Side-chain changes in a helical minibinder against a bacterial rhodanese domain-containing protein

The target was a bacterial rhodanese domain-containing protein, or possibly one domain of it, with this sequence: MSNFLFVLSKDDNEALTRCCQFAKIAHSKGHHVDMFFIDGGVAWANKKRDFDTKTVTGDCPNDYLPYIVENEIKIGICTPCAKNRNMDEAKFFSNMQLDGGPHLIDMATEAKVFNF

The starting binder was a 67-residue minibinder with two helices: LKHIIRRLHRILEAIEDAAIEATLEVAEELKKAGYGEEAEQLAKRTIRAIHQIVREIRKILKKIAHN

In silico complex, binder last:
Amino acid sequence: MSNFLFVLSKDDNEALTRCCQFAKIAHSKGHHVDMFFIDGGVAWANKKRDFDTKTVTGDCPNDYLPYIVENEIKIGICTPCAKNRNMDEAKFFSNMQLDGGPHLIDMATEAKVFNF
Amino acid sequence: LKHIIRRLHRILEAIEDAAIEATLEVAEELKKAGYGEEAEQLAKRTIRAIHQIVREIRKILKKIAHN
């Protein structure tokens, strides 16, 4: 069992899809998984967005995101990033919480980190 | 057992959405009554509480799925 941290920095459908896919794979293998959205990535902290647009490989965020939400895999949402983009906490999924850089670095200290 | 757990997640999601919608409706009524700042604070606290309850229930579902 290892600790994994998947960080999403882009408002990009393919980046979100891969981030969620590998978070699901790591969790399904019995590892501890945390996620964190920063910069443009916080735009995905909105459950009303489209999660069904397919990537070139034929998959989409909704192939993986329900597993992440249902297993309560924690997603930290960068507070200043979210504020500057007028993100709405009412639209967060239940596993998403406002968070900050100090905690991100604490998690990264003990984890294998993937950036998207 | 997977089918039952999936149905429970769908039910929980529907309850969560309804509770958030109701919260925003009450907050709007309070805003119209002149309590806009209080309405925003109440909505924020209530939504965070709803998310916390959903997380706790999903933890229970996760334990059932692993037993």

The site on the target comprised helix residues H27, V69, E70, N71, E89 and A90, strand residues Q97 and L98, and loop residues K47, E72, D88, F92, F93 and S94. All structures and outcomes here came from computer predictions, and none was measured in an experiment. Each design was made from the running best, initially the starting binder, and compared with it. Changed positions always belong to the binder.

1. H51→K/Q52→R was predicted to impair binding severely. On helix 2, H51 had rested against target F92 and S94 and hydrogen-bonded to the F92 backbone, while Q52 had no lasting contact. The new design could not be placed reliably on the target, so its contacts were unknown. A flexible lysine was plausibly a poor substitute for a compact ring that both packed and hydrogen-bonded, although the arginine may have contributed.

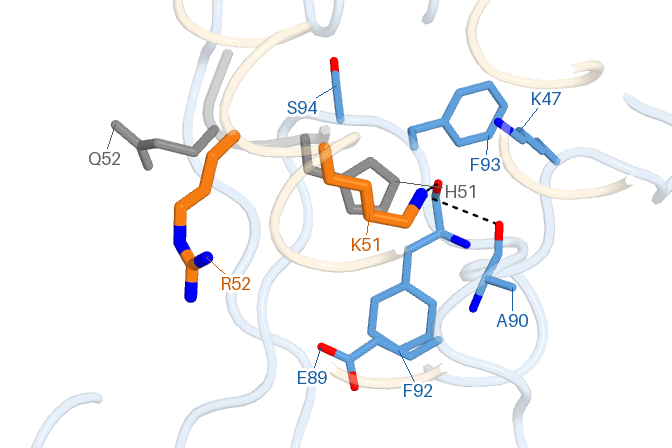
H51→K/Q52→R near target E89, F92 and S94, with old side chains in gray, new ones in orange and target residues in blue. In every panel, a dashed line is a polar contact in that particular model; the text counts only contacts that most of the models share.

2. R6→H/E16→Y greatly impaired predicted binding. Both positions lay on helix 1, where R6 had formed a salt bridge with target E70 and E16 had grazed target K47 and S94. Mostly neutral histidine and bulky tyrosine each removed a charge that complemented the nearby surface. That may have been the cost, but the modelled complex was too uncertain to show it.

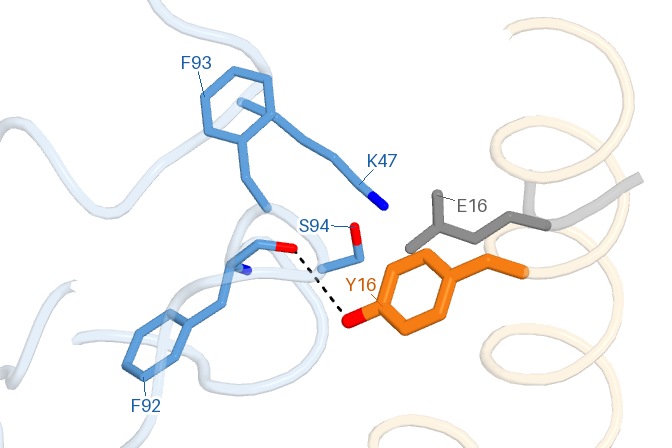
E16→Y with target K47, F92, F93 and S94.

3. With R58→E/K62→Y, binding was predicted to be much weaker. R58 on helix 2 had lain against target V69, E70 and E72, forming a salt bridge with E72 and hydrogen bonds to S94 and the V69 backbone. K62 had only brushed target H27 and N71. No dependable arrangement emerged, probably because glutamate could not donate those hydrogen bonds and brought negative charge to an acidic patch. The tyrosine's share was unknown.

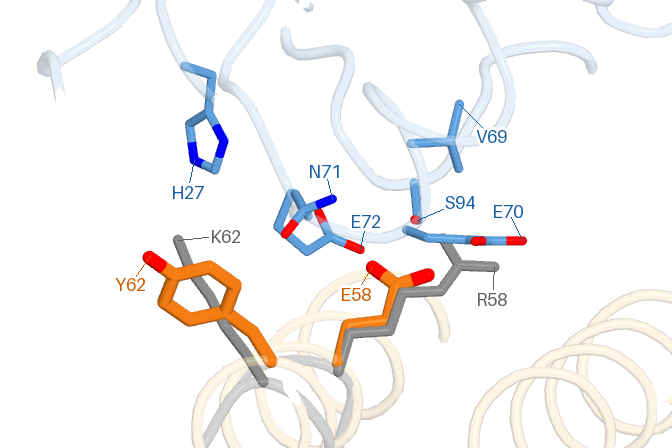
R58→E/K62→Y laid onto the earlier design's pose, with target H27, V69, E70, N71, E72 and S94.

4. I47→T/K62→F was also expected to impair binding heavily. I47 on helix 2 had made a hydrophobic contact with target A90, which a smaller, polar threonine might have served poorly. Phenylalanine replaced a charge with a nonpolar ring at the polar edge of the site. Without a trustworthy complex, the two effects could not be separated.

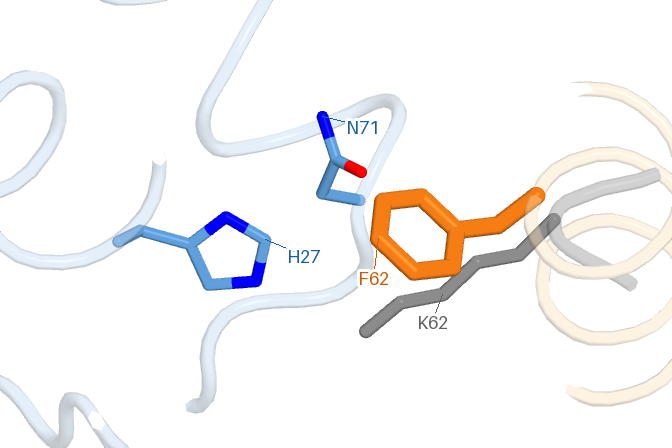
K62→F superimposed on the earlier design's pose, beside target H27 and N71.

5. E16→D/H51→Y caused a large drop in predicted binding. Aspartate kept the charge near target K47 but shortened its reach, and tyrosine put a longer ring where H51 had met target F92 and S94. The binder's placement became uncertain. Together with design 1, this suggested that histidine's size and hydrogen-bonding geometry mattered, though neither design changed it alone.

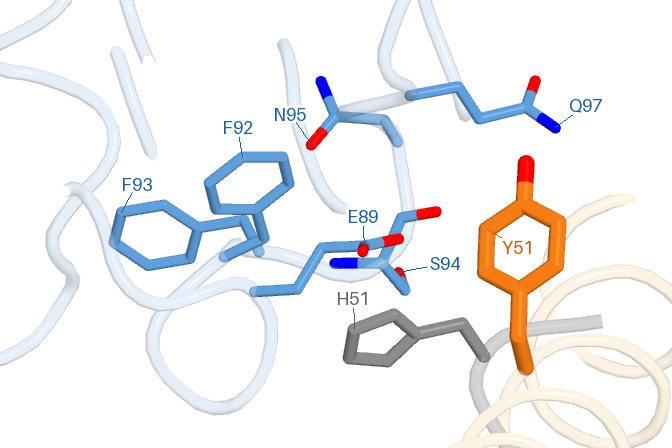
H51→Y laid onto the earlier design's pose, among target residues including F92, S94 and Q97.

6. K44→F/K62→F was predicted to impair binding sharply. These helix 2 lysines had made only glancing contact, K44 with target E89 and K62 with target H27 and N71. Such light contacts did not explain the result, and no credible new ones were available. Losing positive charge beside an acidic site was one possible cause.

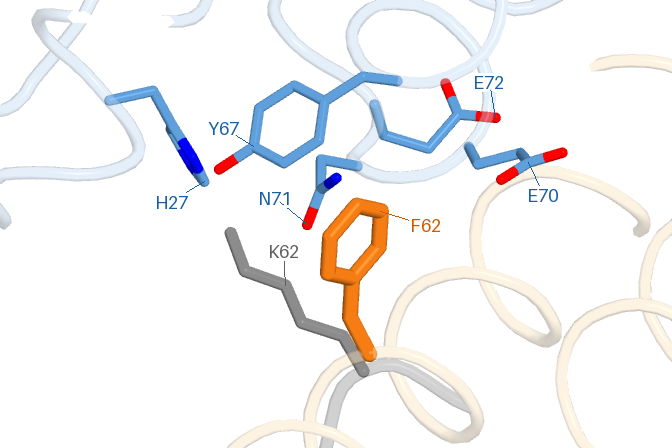
K62→F overlaid on the earlier design's pose, near target H27, E70, N71 and E72.

7. V26→A/A39→G was predicted to improve binding and became the running best. Neither position 26 on helix 1 nor position 39 on helix 2 touched the target consistently, before or after. Elsewhere, binder R6 lost its salt bridge with target E70, binder R58 lost its hydrogen bond to target S94, and binder E13 came close to the like-charged E70. These shifts looked unfavorable and did not account for the gain. The smaller residues may have altered how the helices settled together.

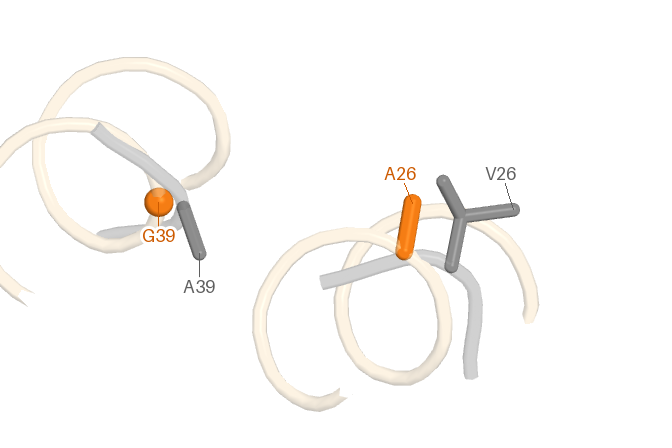
V26→A/A39→G, with no target residue near enough to be drawn.

8. Q41→E/H51→K left predicted binding far below the new running best. Q41 on helix 2 had no regular partner, whereas H51 had still leaned on target F92 and S94. As in design 1, lysine at 51 came with the loss of a well-defined complex. Each time its companion change lay outside the steady contacts, making the loss of histidine the likelier cause.

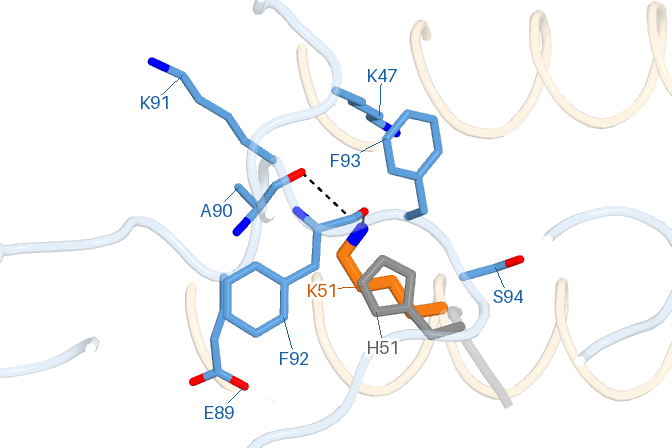
H51→K with nearby target residues including E89, F92 and S94.

9. E16→S/A43→R improved predicted binding, and both changes were carried forward. In the running best, E16 had formed a salt bridge with target K47, which serine gave up. On helix 2, A43 had made no stable contact, but the long arginine reached target D88 and formed a salt bridge. Binder R58 also regained its hydrogen bond to target S94, while binder L24 and R55 stopped packing against target A90 and S94, respectively. The new charge pair was a plausible source of the gain, but was not tested alone.

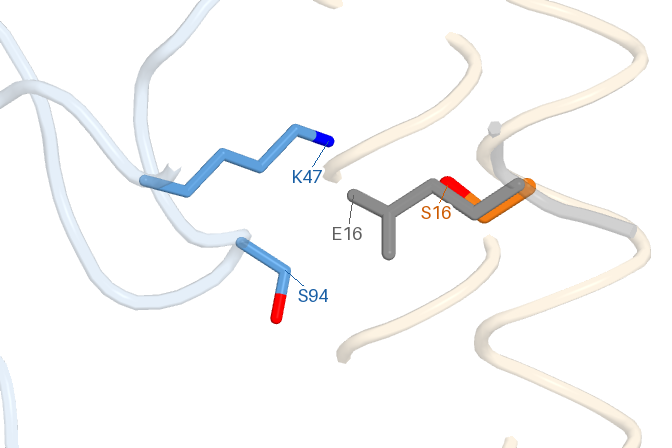
E16→S beside target K47 and S94.

10. For R6→I/I47→Y, the prediction was strongly impaired binding. R6 no longer had a persistent target contact, while I47 still sat against target A90. The new design had no convincing placement. A tyrosine ring may have been too large for the close approach to A90, though an effect of removing the arginine could not be excluded.

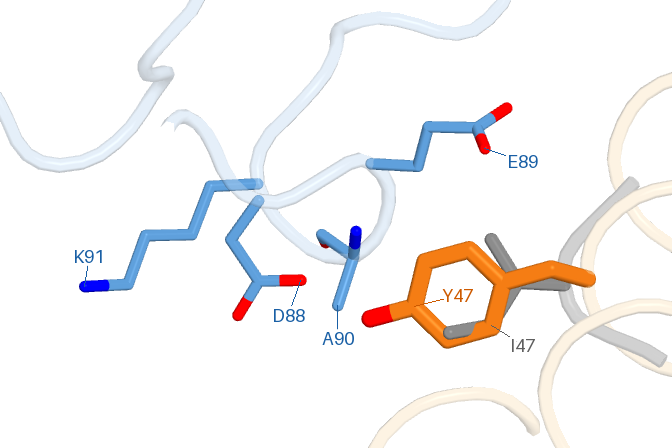
I47→Y laid onto the earlier design's pose, with target D88, E89, A90 and K91.

11. S16→E/I47→V was predicted to improve binding and became the running best. Restoring glutamate recovered the salt bridge with target K47, now alongside the one from binder R43 to target D88. Valine nestled against both target E89 and A90, where isoleucine had packed only against A90, and binder H51 regained its hydrogen bond to the target F92 backbone. A slightly smaller hydrophobic side chain may have let helix 2 sit closer, but either change could have supplied the gain.

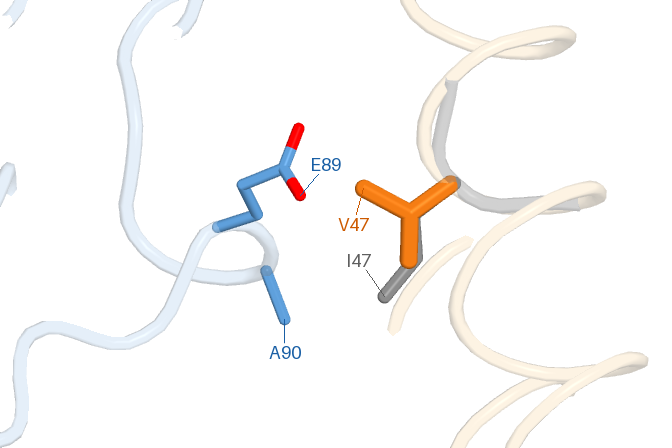
I47→V next to target E89 and A90.

12. R48→E/R58→Q greatly weakened computed binding. R48 on helix 2 had formed a salt bridge with target E89, so glutamate presumably turned attraction into repulsion. Glutamine at 58 could still donate hydrogen bonds, but lacked the length and charge that arginine had used around target V69, E70 and E72. Either loss could have explained why no reliable complex was found.

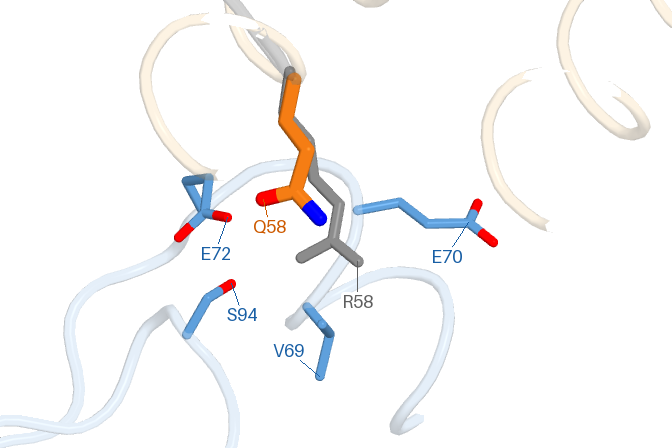
R58→Q superimposed on the earlier design's pose, with target V69, E70, E72 and S94.

13. E16→D/R58→M was predicted to impair binding by a wide margin, and the binder's position was again unresolved. Methionine offered a long chain for packing, but could not replace the salt bridge to target E72 or the hydrogen bonds to target V69 and S94. This suggested that bulk alone was insufficient at 58, although the shorter aspartate might also have struggled to reach target K47.

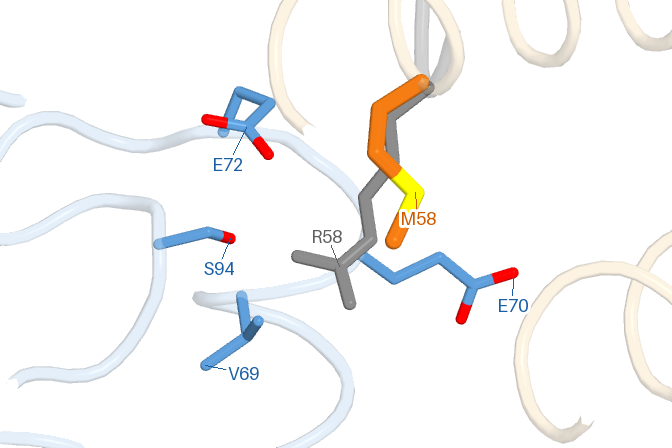
R58→M among target V69, E70, E72 and S94.

14. After D17→F/R58→Q, predicted binding fell steeply. D17 on helix 1 had shared target K47 with binder E16, making a salt bridge that phenylalanine could not form. With R58 replaced too, each helix lost a charged partner for the target. That was a reasonable explanation, though the new contacts could not be established.

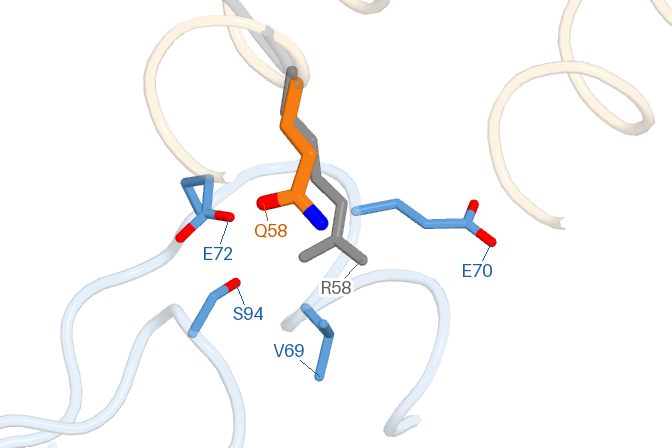
R58→Q overlaid on the earlier design's pose, near target V69, E70, E72 and S94.

15. I20→L/R58→Q was expected to impair binding severely and gave no dependable complex. I20 on helix 1 had only skimmed target A90, and leucine preserved its size and hydrophobicity. Because that change was so mild, this design gave the clearest indication that the arginine at 58 was important, while still not isolating it.

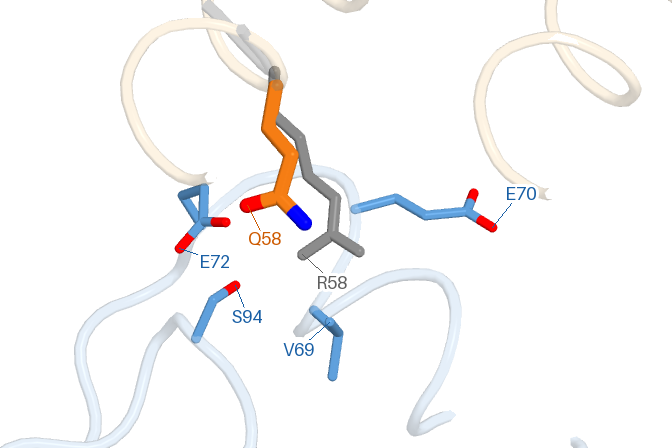
R58→Q laid onto the earlier design's pose, beside target V69, E70, E72 and S94.

16. V47→M/K62→R made predicted binding much worse. V47 had fitted against target E89 and A90, while the change at 62 kept a positive charge at the margin near target H27 and N71. The resulting geometry was uncertain, but methionine seemed the likelier cause. Like tyrosine in design 10, it may have needed more room than this spot offered.

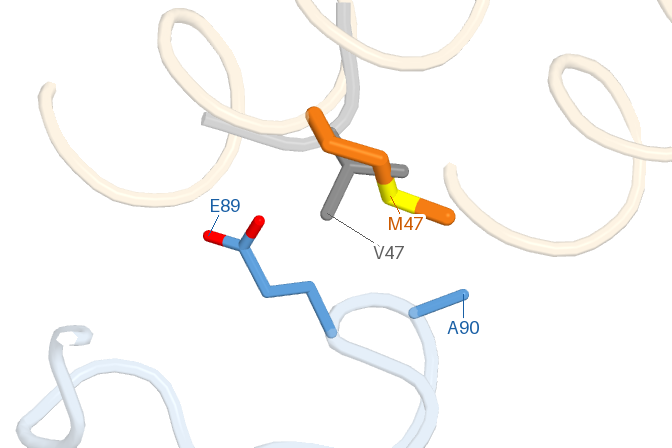
V47→M superimposed on the earlier design's pose, with target E89 and A90.

17. R6→K/I20→E was predicted to impair binding greatly. R6 had no sustained contact and lysine kept its charge, while I20 had been at the fringe of target A90. These sparse contacts explained little, and the new design could not be positioned with confidence. Glutamate at 20 may have been unfavorable beside the nonpolar A90 or the binder's own acidic E16 and D17.

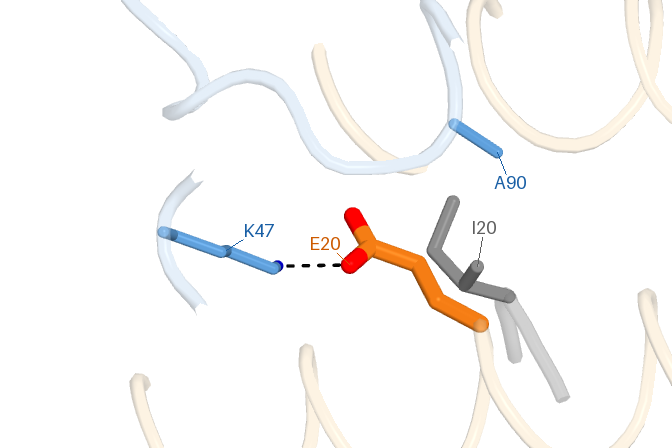
I20→E near target K47 and A90.

The best overall was design 11, which carried V26→A/A39→G/A43→R/I47→V, with position 16 back to its original glutamate. It was predicted to bind far better than the starting binder, and its interface was modelled with confidence.

Its sequence was: LKHIIRRLHRILEAIEDAAIEATLEAAEELKKAGYGEEGEQLRKRTVRAIHQIVREIRKILKKIAHN

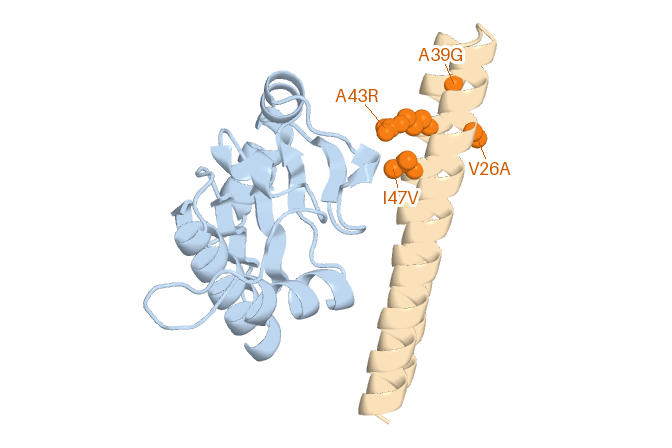
The whole final complex, with the target in pale blue, the binder in pale orange and side chains that differ from the start as orange spheres.

Against this target, the predictions favored a binder whose helix 2 met the acidic surface with arginines: R43 for target D88, R48 for target E89 and, above all, R58 for target E72, with hydrogen bonds to target V69 and S94. They also favored histidine at 51 against target F92 and S94, and a small, branched hydrophobic residue at 47 beside target A90. Binder V54 and R55 lay near target S94, and binder H9 against target E70, but these were never varied. On helix 1, the preferred design paired acidic E16 and D17 with target K47, although E16 had been dispensable in one improved design.

Because changes always came in pairs, the warnings about single positions remained inferences. The predictions disfavored replacing R58 or H51, putting a polar or larger residue at 47, and adding acids at 20 or 48. Every design that altered R6 or K62 also fared badly, so even these peripheral positions could not be assumed free to change.